A minibinder against a Kribbella DUF4397 domain-containing protein

The binder covered a surface made largely of β-strands on a DUF4397 domain-containing protein from Kribbella, where an exposed strand edge lay between hydrophobic patches. All structures were predictions, and every outcome was inferred from them without any measurement.

Target sequence: MDGQDSGVPVDAVRAGPGQFRLAAERVEIDLLFATGGQTFRVISRPVDIGSGRYLVTVAVVAGPGAGSQLTVQVQVGSRLNRGRP

Starting binder, 93 residues: SISADDLAELFGPAKPKKDGKVPVAVGIKTKSPEDQEKAKEAMVKVMKELGGGKLLDLDNITEEQLKEFKEKLKKYFKDNNIKVTKFIIVRYN

A model of the two together, with the target as the first chain:
Amino acid sequence: MDGQDSGVPVDAVRAGPGQFRLAAERVEIDLLFATGGQTFRVISRPVDIGSGRYLVTVAVVAGPGAGSQLTVQVQVGSRLNRGRP
Amino acid sequence: SISADDLAELFGPAKPKKDGKVPVAVGIKTKSPEDQEKAKEAMVKVMKELGGGKLLDLDNITEEQLKEFKEKLKKYFKDNNIKVTKFIIVRYN
């Protein structure tokens, strides 16, 4: 649905194919992952907040709300949906 | 935008609950993108304040600590003029 009409390409509303298991060395700027019909890119230096958690700021690069940002946590060892470049 | 269920998926599988402690995950969206980094920094600062110099362990947080975390973080946002449009806390039970 493009009710917001944020200019999101059709490909961008889909999560990438497959999943990957998040390794600590992959928690860096430019990491891509998808959930909820959105693709996110890590855009700030992750902060190690213990127990395999990293606090990251992400930009929505595809899907509803593209261009917006949010701060979330990611967990090493979790399965994330692959984001499309 | 991201829902609480979507945020929980980013965090991974549910962790074992310990006596009186409930693992949580937090998501923050600001009104302005340029404030997003400030919100991240605010979260770290509040976690350090409540953790006595170490970061508060969100995997082993009591209900009282969660209440304090929410109150201090919201006060920090207000005091620093950080406009938050979405503040999501997910509890794993």
């Amino acid at each position: 649905m493009d009710g917001q009409d944020s200019g999101v390409p059709v490909d961008a509303v889909r999560a990438g194919p497959g999943q990957f298991r998040l390794a600590a060395e992959r928690v860096e700027i430019d990491l891509l992952f998808a959930t909820g019909g959105q693709t996110f890119r890590v855009i700030s230096r992750p902060v190690d907040i213990g127990s395999g958690r990293y606090l990251v700021t992400v930009a929505v690069v595809a899907g509803p709300g593209a261009g917006s940002q949010l701060t979330v946590q990611v967990q090493v060892g979790s399965r994330l949906n692959r984001g499309r470049p | 935008s991201i829902s609480a269920d979507d945020l929980a998926e980013l965090f991974g599988p549910a962790k074992p609950k310990k006596d009186g402690k409930v693992p949580v995950a937090v998501g923050i969206k600001t009104k302005s993108p340029e404030d997003q980094e400030k919100a991240k920094e605010a979260m770290v600062k509040v976690m350090k304040e409540l953790g006595g110099g170490k970061l508060l362990d969100l995997d082993n947080i009591t209900e009282e600590q969660l209440k304090e975390f929410k109150e201090k973080l919201k006060k920090y946002f207000k005091d620093n003029n950080i406009k938050v449009t979405k503040f999501i806390i997910v509890r794993y039970n």

Initially, the binder's first strand made backbone hydrogen bonds from V24, V26 and I28 to target R53, Q73 and T71, respectively. Its second helix lay across target V47, I49, L55 and T57, while its N-terminus and first helix covered target F33, T35, F40, L70 and V72. Each candidate carried substitutions in the binder and was compared with the incumbent, the best design so far.

The first candidate combined V24P, E37Y and K40E, and its predicted binding was much weaker. No reliable complex emerged. Proline lacks a backbone amide hydrogen and may have disrupted the strand near target R53, while glutamate reversed the charge of a side chain that had bonded to target S44 and the R45 backbone. E37 had been peripheral, but the individual effects could not be separated.

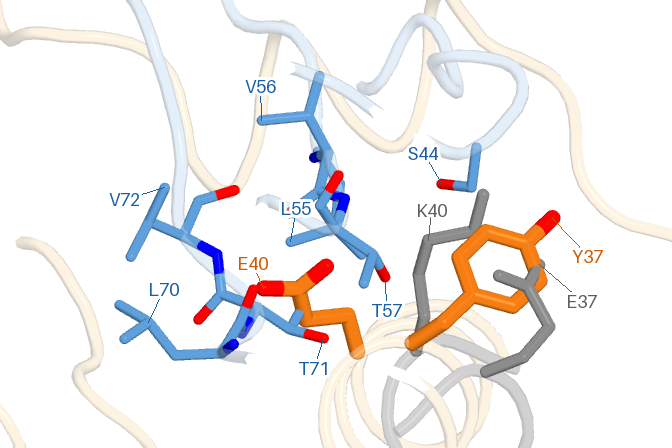
Binder K40E and E37Y, overlaid on the earlier pose near target S44, L55, T57 and T71, with old side chains gray, new ones orange and target residues blue. Each close-up shows one of several predicted models, with close polar atoms joined by dashes; the text goes by what most predictions agree on, which may be fewer bonds.

K29Q with Q36M also weakened predicted binding greatly, leaving the binder's placement uncertain. K29 had only grazed the target, whereas binder Q36 had hydrogen-bonded to target T71 and rested against T57, Q69 and L70. Methionine may have kept the bulk without the polar interaction that compensated for it.

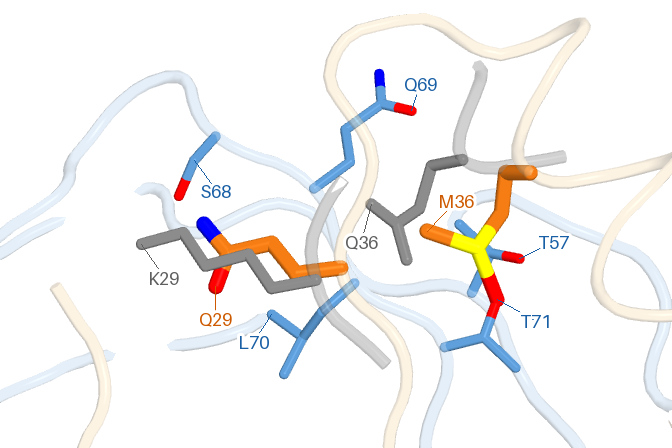
Binder Q36M and K29Q beside target T57, S68, Q69, L70 and T71.

Pairing S1N with M47D gave far weaker predicted binding and no dependable pose. Binder S1 had scarcely reached target Q38, but M47 had lain against target I49. A carboxylate is costly to bury beside a hydrocarbon side chain, making M47D the likelier cause.

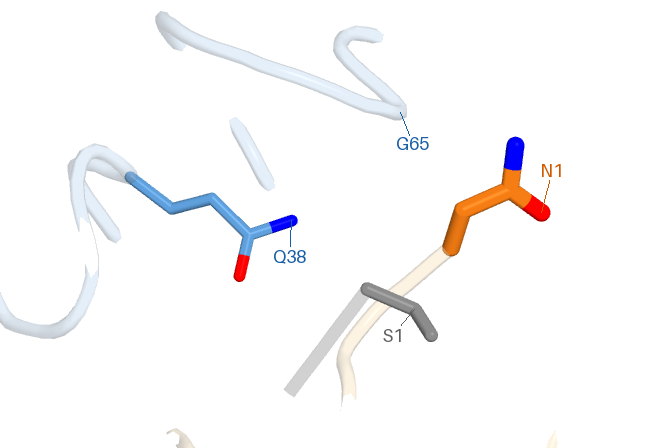
Binder S1N near target Q38 and G65.

With M43G alone, predicted binding was again much weaker, and the complex could not be modelled with confidence. The methionine had covered target L55 from the second helix. Glycine removed that nonpolar side chain and, being a poor helix former, may also have loosened the helix.

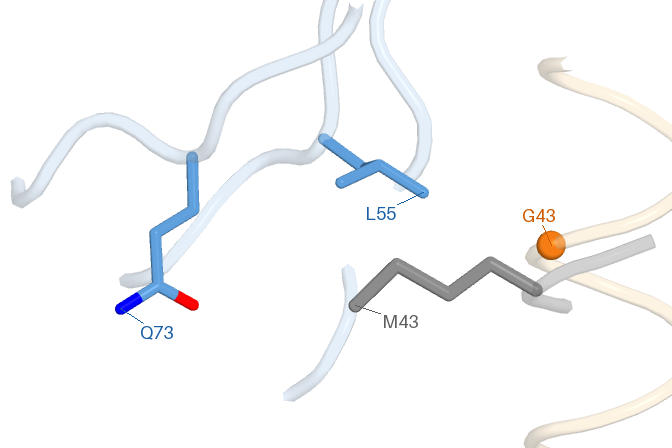
Binder M43G beside target L55 and Q73.

K40Q strengthened predicted binding and became the incumbent. Glutamine gave up the lysine's contact with target V47 but retained those with L55 and T71 and the hydrogen bonds to S44 and the R45 backbone. It also bonded to both the side chain and backbone of target T57. A neutral amide, able to donate and accept hydrogen bonds, apparently suited this partly polar site better than lysine, which only donates.

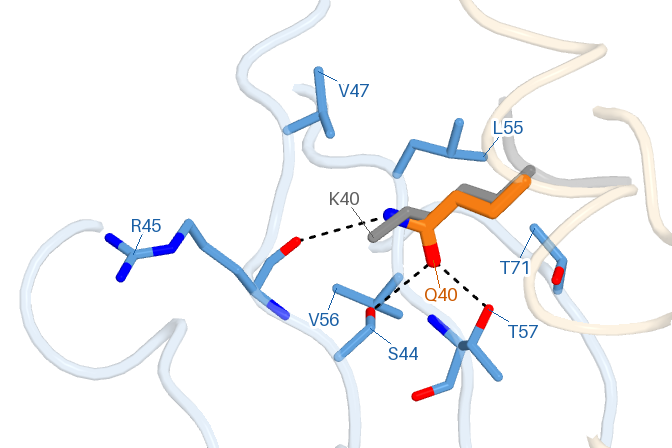
Binder K40Q among target S44, R45, V47, L55, T57 and T71.

I2W together with Q40W made predicted binding far weaker. No credible pose remained. Tryptophan at binder position 40 could hardly have reproduced the glutamine's hydrogen bonds and probably crowded the site, although the larger ring replacing I2 beside target F40 and L70 may have contributed.

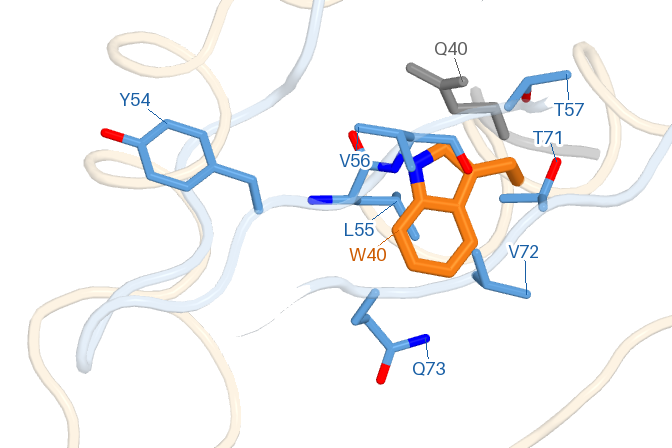
Binder Q40W, overlaid on the earlier pose near target L55, T57, T71 and Q73.

The combination of G27A, K29Q and Q36A yielded stronger predicted binding and was carried forward. Binder A27 remained marginal to the interface, Q29 settled against target L70, and A36 kept contact with target Q69 while losing the hydrogen bond to T71. Binder T30 now paired backbone to backbone with target Q69 and bonded to its side chain, and binder S32 bonded to Q69 as well, although binder L7 and P33 lost their contacts. The smaller residue at position 36 plausibly made room for longer strand pairing. K29Q was evidently tolerable here, casting further suspicion on the earlier Q36M.

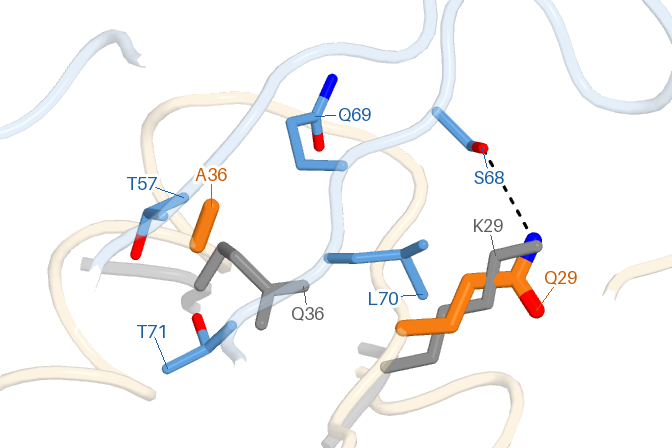
Binder Q36A and K29Q beside target T57, S68, Q69, L70 and T71.

For E9M, K31E and L58V together, predicted binding was much weaker. Methionine could not keep the hydrogen bond from binder E9 to target T35, while positions 31 and 58 touched the target only lightly before and after. Hydrogen bonds from binder K15 to target Q75 and from binder T30 to the Q69 side chain also disappeared. These changes did not clearly account for so large a decline.

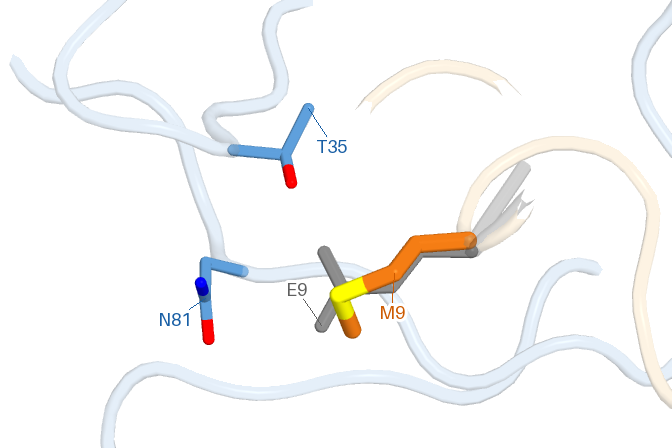
Binder E9M near target T35 and N81.

K15G with A25L left predicted binding essentially unchanged, so the incumbent stood. Glycine removed the hydrogen bond to target Q75, but also a positive charge close to target R53, and leucine added contact with target Q73. These effects may have been small or may have cancelled.

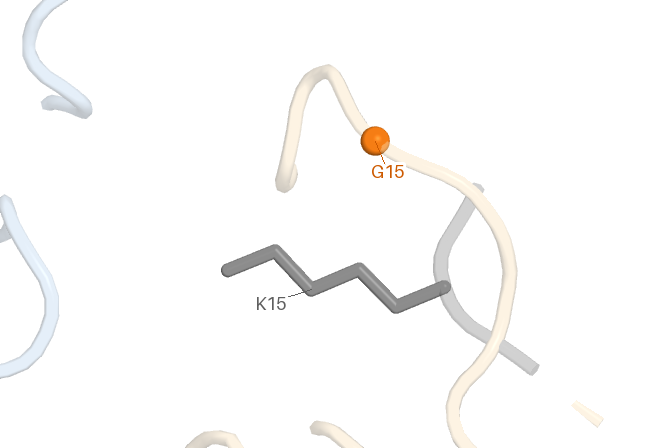
Binder K15G, with no target residue close enough to be drawn.

A25K, V26I and K31R likewise made little difference to predicted binding. Binder I26 preserved the backbone bond to target Q73, which needs no particular side chain, and K25 only brushed that residue. R31 leaned against target S68, but contacts gained here and elsewhere came with the loss of those from binder I2 to target F40 and binder K15 to target Q75.

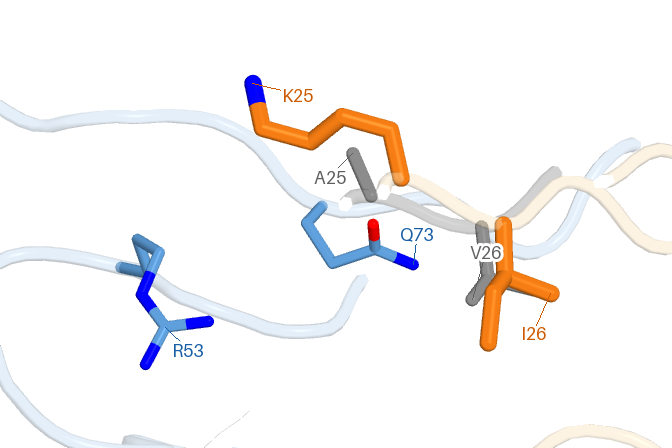
Binder V26I and A25K beside target R53 and Q73.

After D6N, predicted binding was about the same. The aspartate had skimmed target T35 and G36, whereas asparagine hydrogen-bonded to target Q38. A bond at this margin of the interface probably gained little over bonding to water.

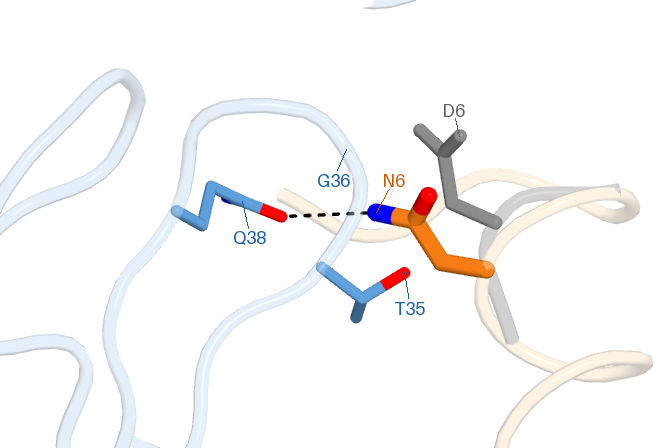
Binder D6N near target T35, G36 and Q38.

E9M on its own had no appreciable effect on predicted binding. Methionine exchanged the hydrogen bond to target T35 for nonpolar contact with the same threonine. The earlier decline with E9M, K31E and L58V therefore probably required K31E, L58V or both.

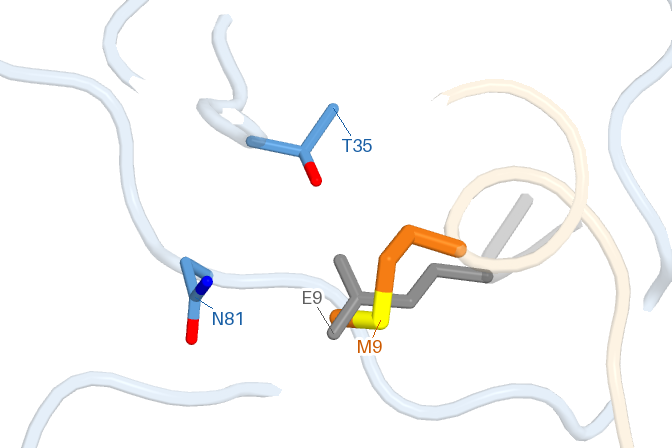
Binder E9M beside target T35 and N81.

Weaker predicted binding followed L55F with L58Y. Binder F55 reached target V47 in addition to I49, and Y58 lay against target Q73, yet the backbone bond between binder V26 and Q73 was lost. The aromatic rings may have gained surface contact at the expense of strand alignment.

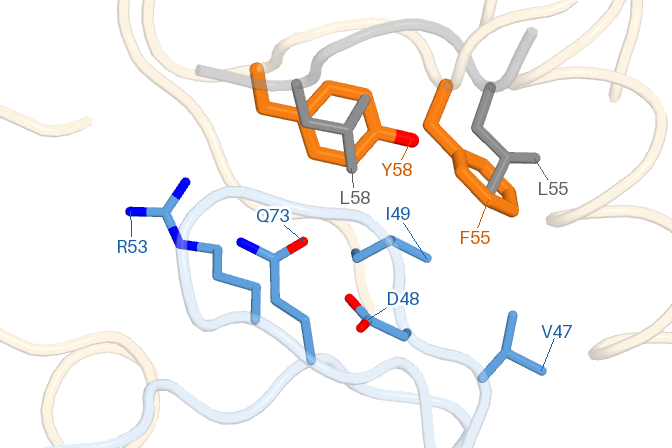
Binder L55F and L58Y near target V47, I49, R53 and Q73.

E9D and K86I together produced stronger predicted binding and a new incumbent. The shorter aspartate kept the hydrogen bond to target T35 and nestled against it. Binder I2 exchanged target F40 for G65, while binder Q29 and L58 gained contact with target S68 and Q73, respectively. Position 86, in the binder's second strand, had no lasting target contact in either form, though isoleucine favors strands and might have steadied the fold. Neither substitution could be credited alone.

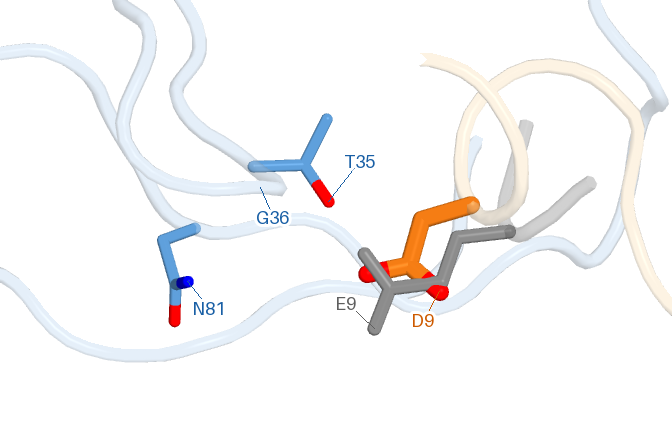
Binder E9D near target T35, G36 and N81.

Predicted binding held steady with S1Q. Serine and glutamine both merely grazed target P64, consistent with a terminus that contributed little.

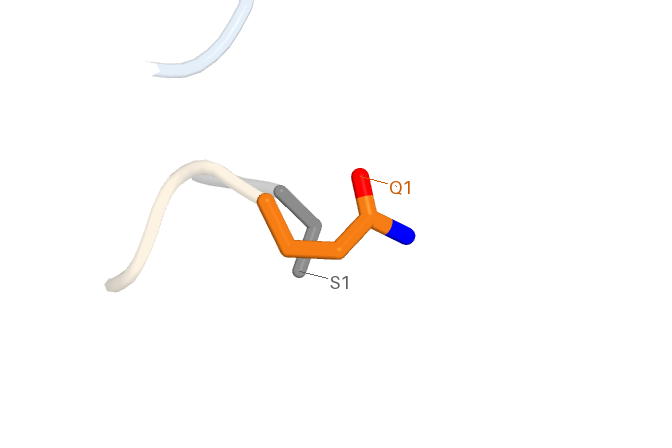
Binder S1Q, with no target residue near enough to be shown.

The reversion A36Q weakened predicted binding. Glutamine recovered its hydrogen bond to target T71 and its contact with L70, but binder T30 lost both its backbone pairing and its side-chain bond with target Q69, and binder Q29 left target S68. New contacts from the first helix did not compensate. This single substitution supported the inference that a small residue at position 36 allowed the strands to pair further.

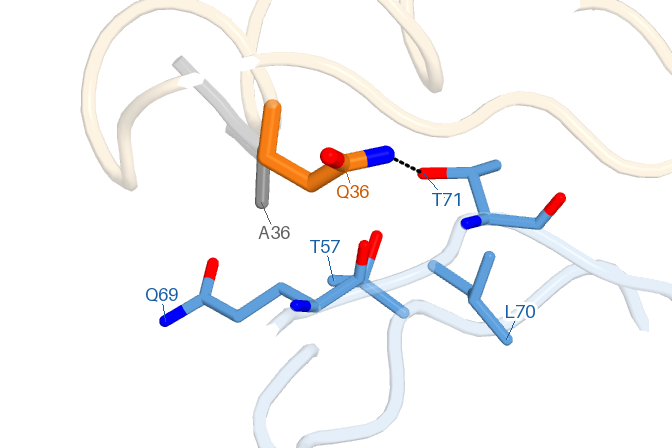
Binder A36Q beside target T57, Q69, L70 and T71.

D6H brought no clear change in predicted binding. Histidine rested against target G36, which aspartate had hardly reached, while binder L10 lost contact with target T35. As with asparagine, a new contact at this position offered no evident advantage.

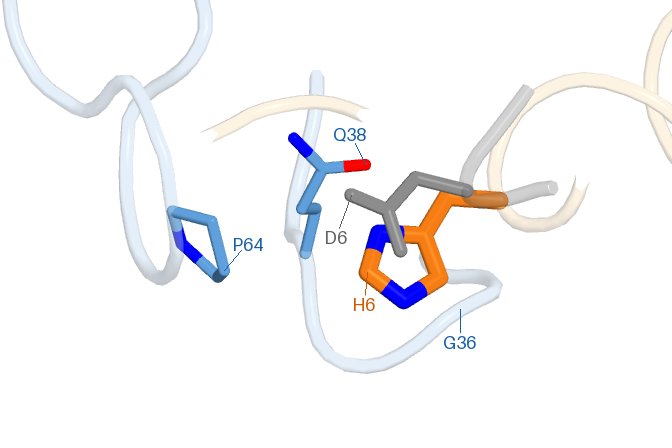
Binder D6H near target G36, Q38 and P64.

The best design overall was thus the candidate that introduced E9D and K86I, which also carried G27A, K29Q, Q36A and K40Q. Its interface was modelled with confidence, and its predicted binding was much stronger than that of the starting binder.

Final binder: SISADDLADLFGPAKPKKDGKVPVAVAIQTKSPEDAEKAQEAMVKVMKELGGGKLLDLDNITEEQLKEFKEKLKKYFKDNNIKVTIFIIVRYN

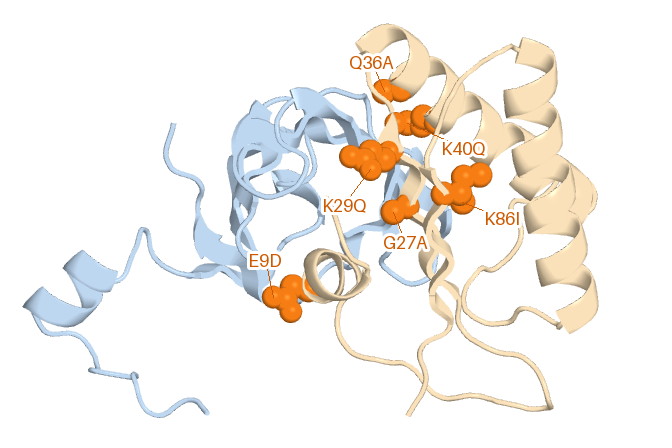
The whole final complex, with the target pale blue, the binder pale orange and side chains that differ from the start shown as orange spheres.

The predictions favored a binder whose strand, from V24 to T30, made backbone bonds with target R53, Q73, T71 and Q69, with a small residue at binder position 36 apparently leaving room for them. At binder position 40 they favored glutamine, whose amide engaged target S44, R45 and T57. Nonpolar side chains flanked this polar center: binder M43 covered target L55, binder V44 met target V47, and binder M47 and L55 shared target I49. On the other side, binder I2 and L10 covered target L70, F33, F40 and V72. Binder D9 bonded to target T35 and binder D59 formed a salt bridge with target R53, though neither interaction was shown to be essential, and binder positions 1 and 6 appeared permissive.

The clearest substitutions to avoid were glycine at binder position 43 and glutamine at 36. Evidence from combined substitutions also argued against proline in the pairing strand, methionine at 36, glutamate or tryptophan at 40, aspartate at 47, paired aromatic rings at 55 and 58, and K31E with L58V. Throughout, the predictions favored intact strand pairing and covered hydrophobic patches over additional contacts at the rim.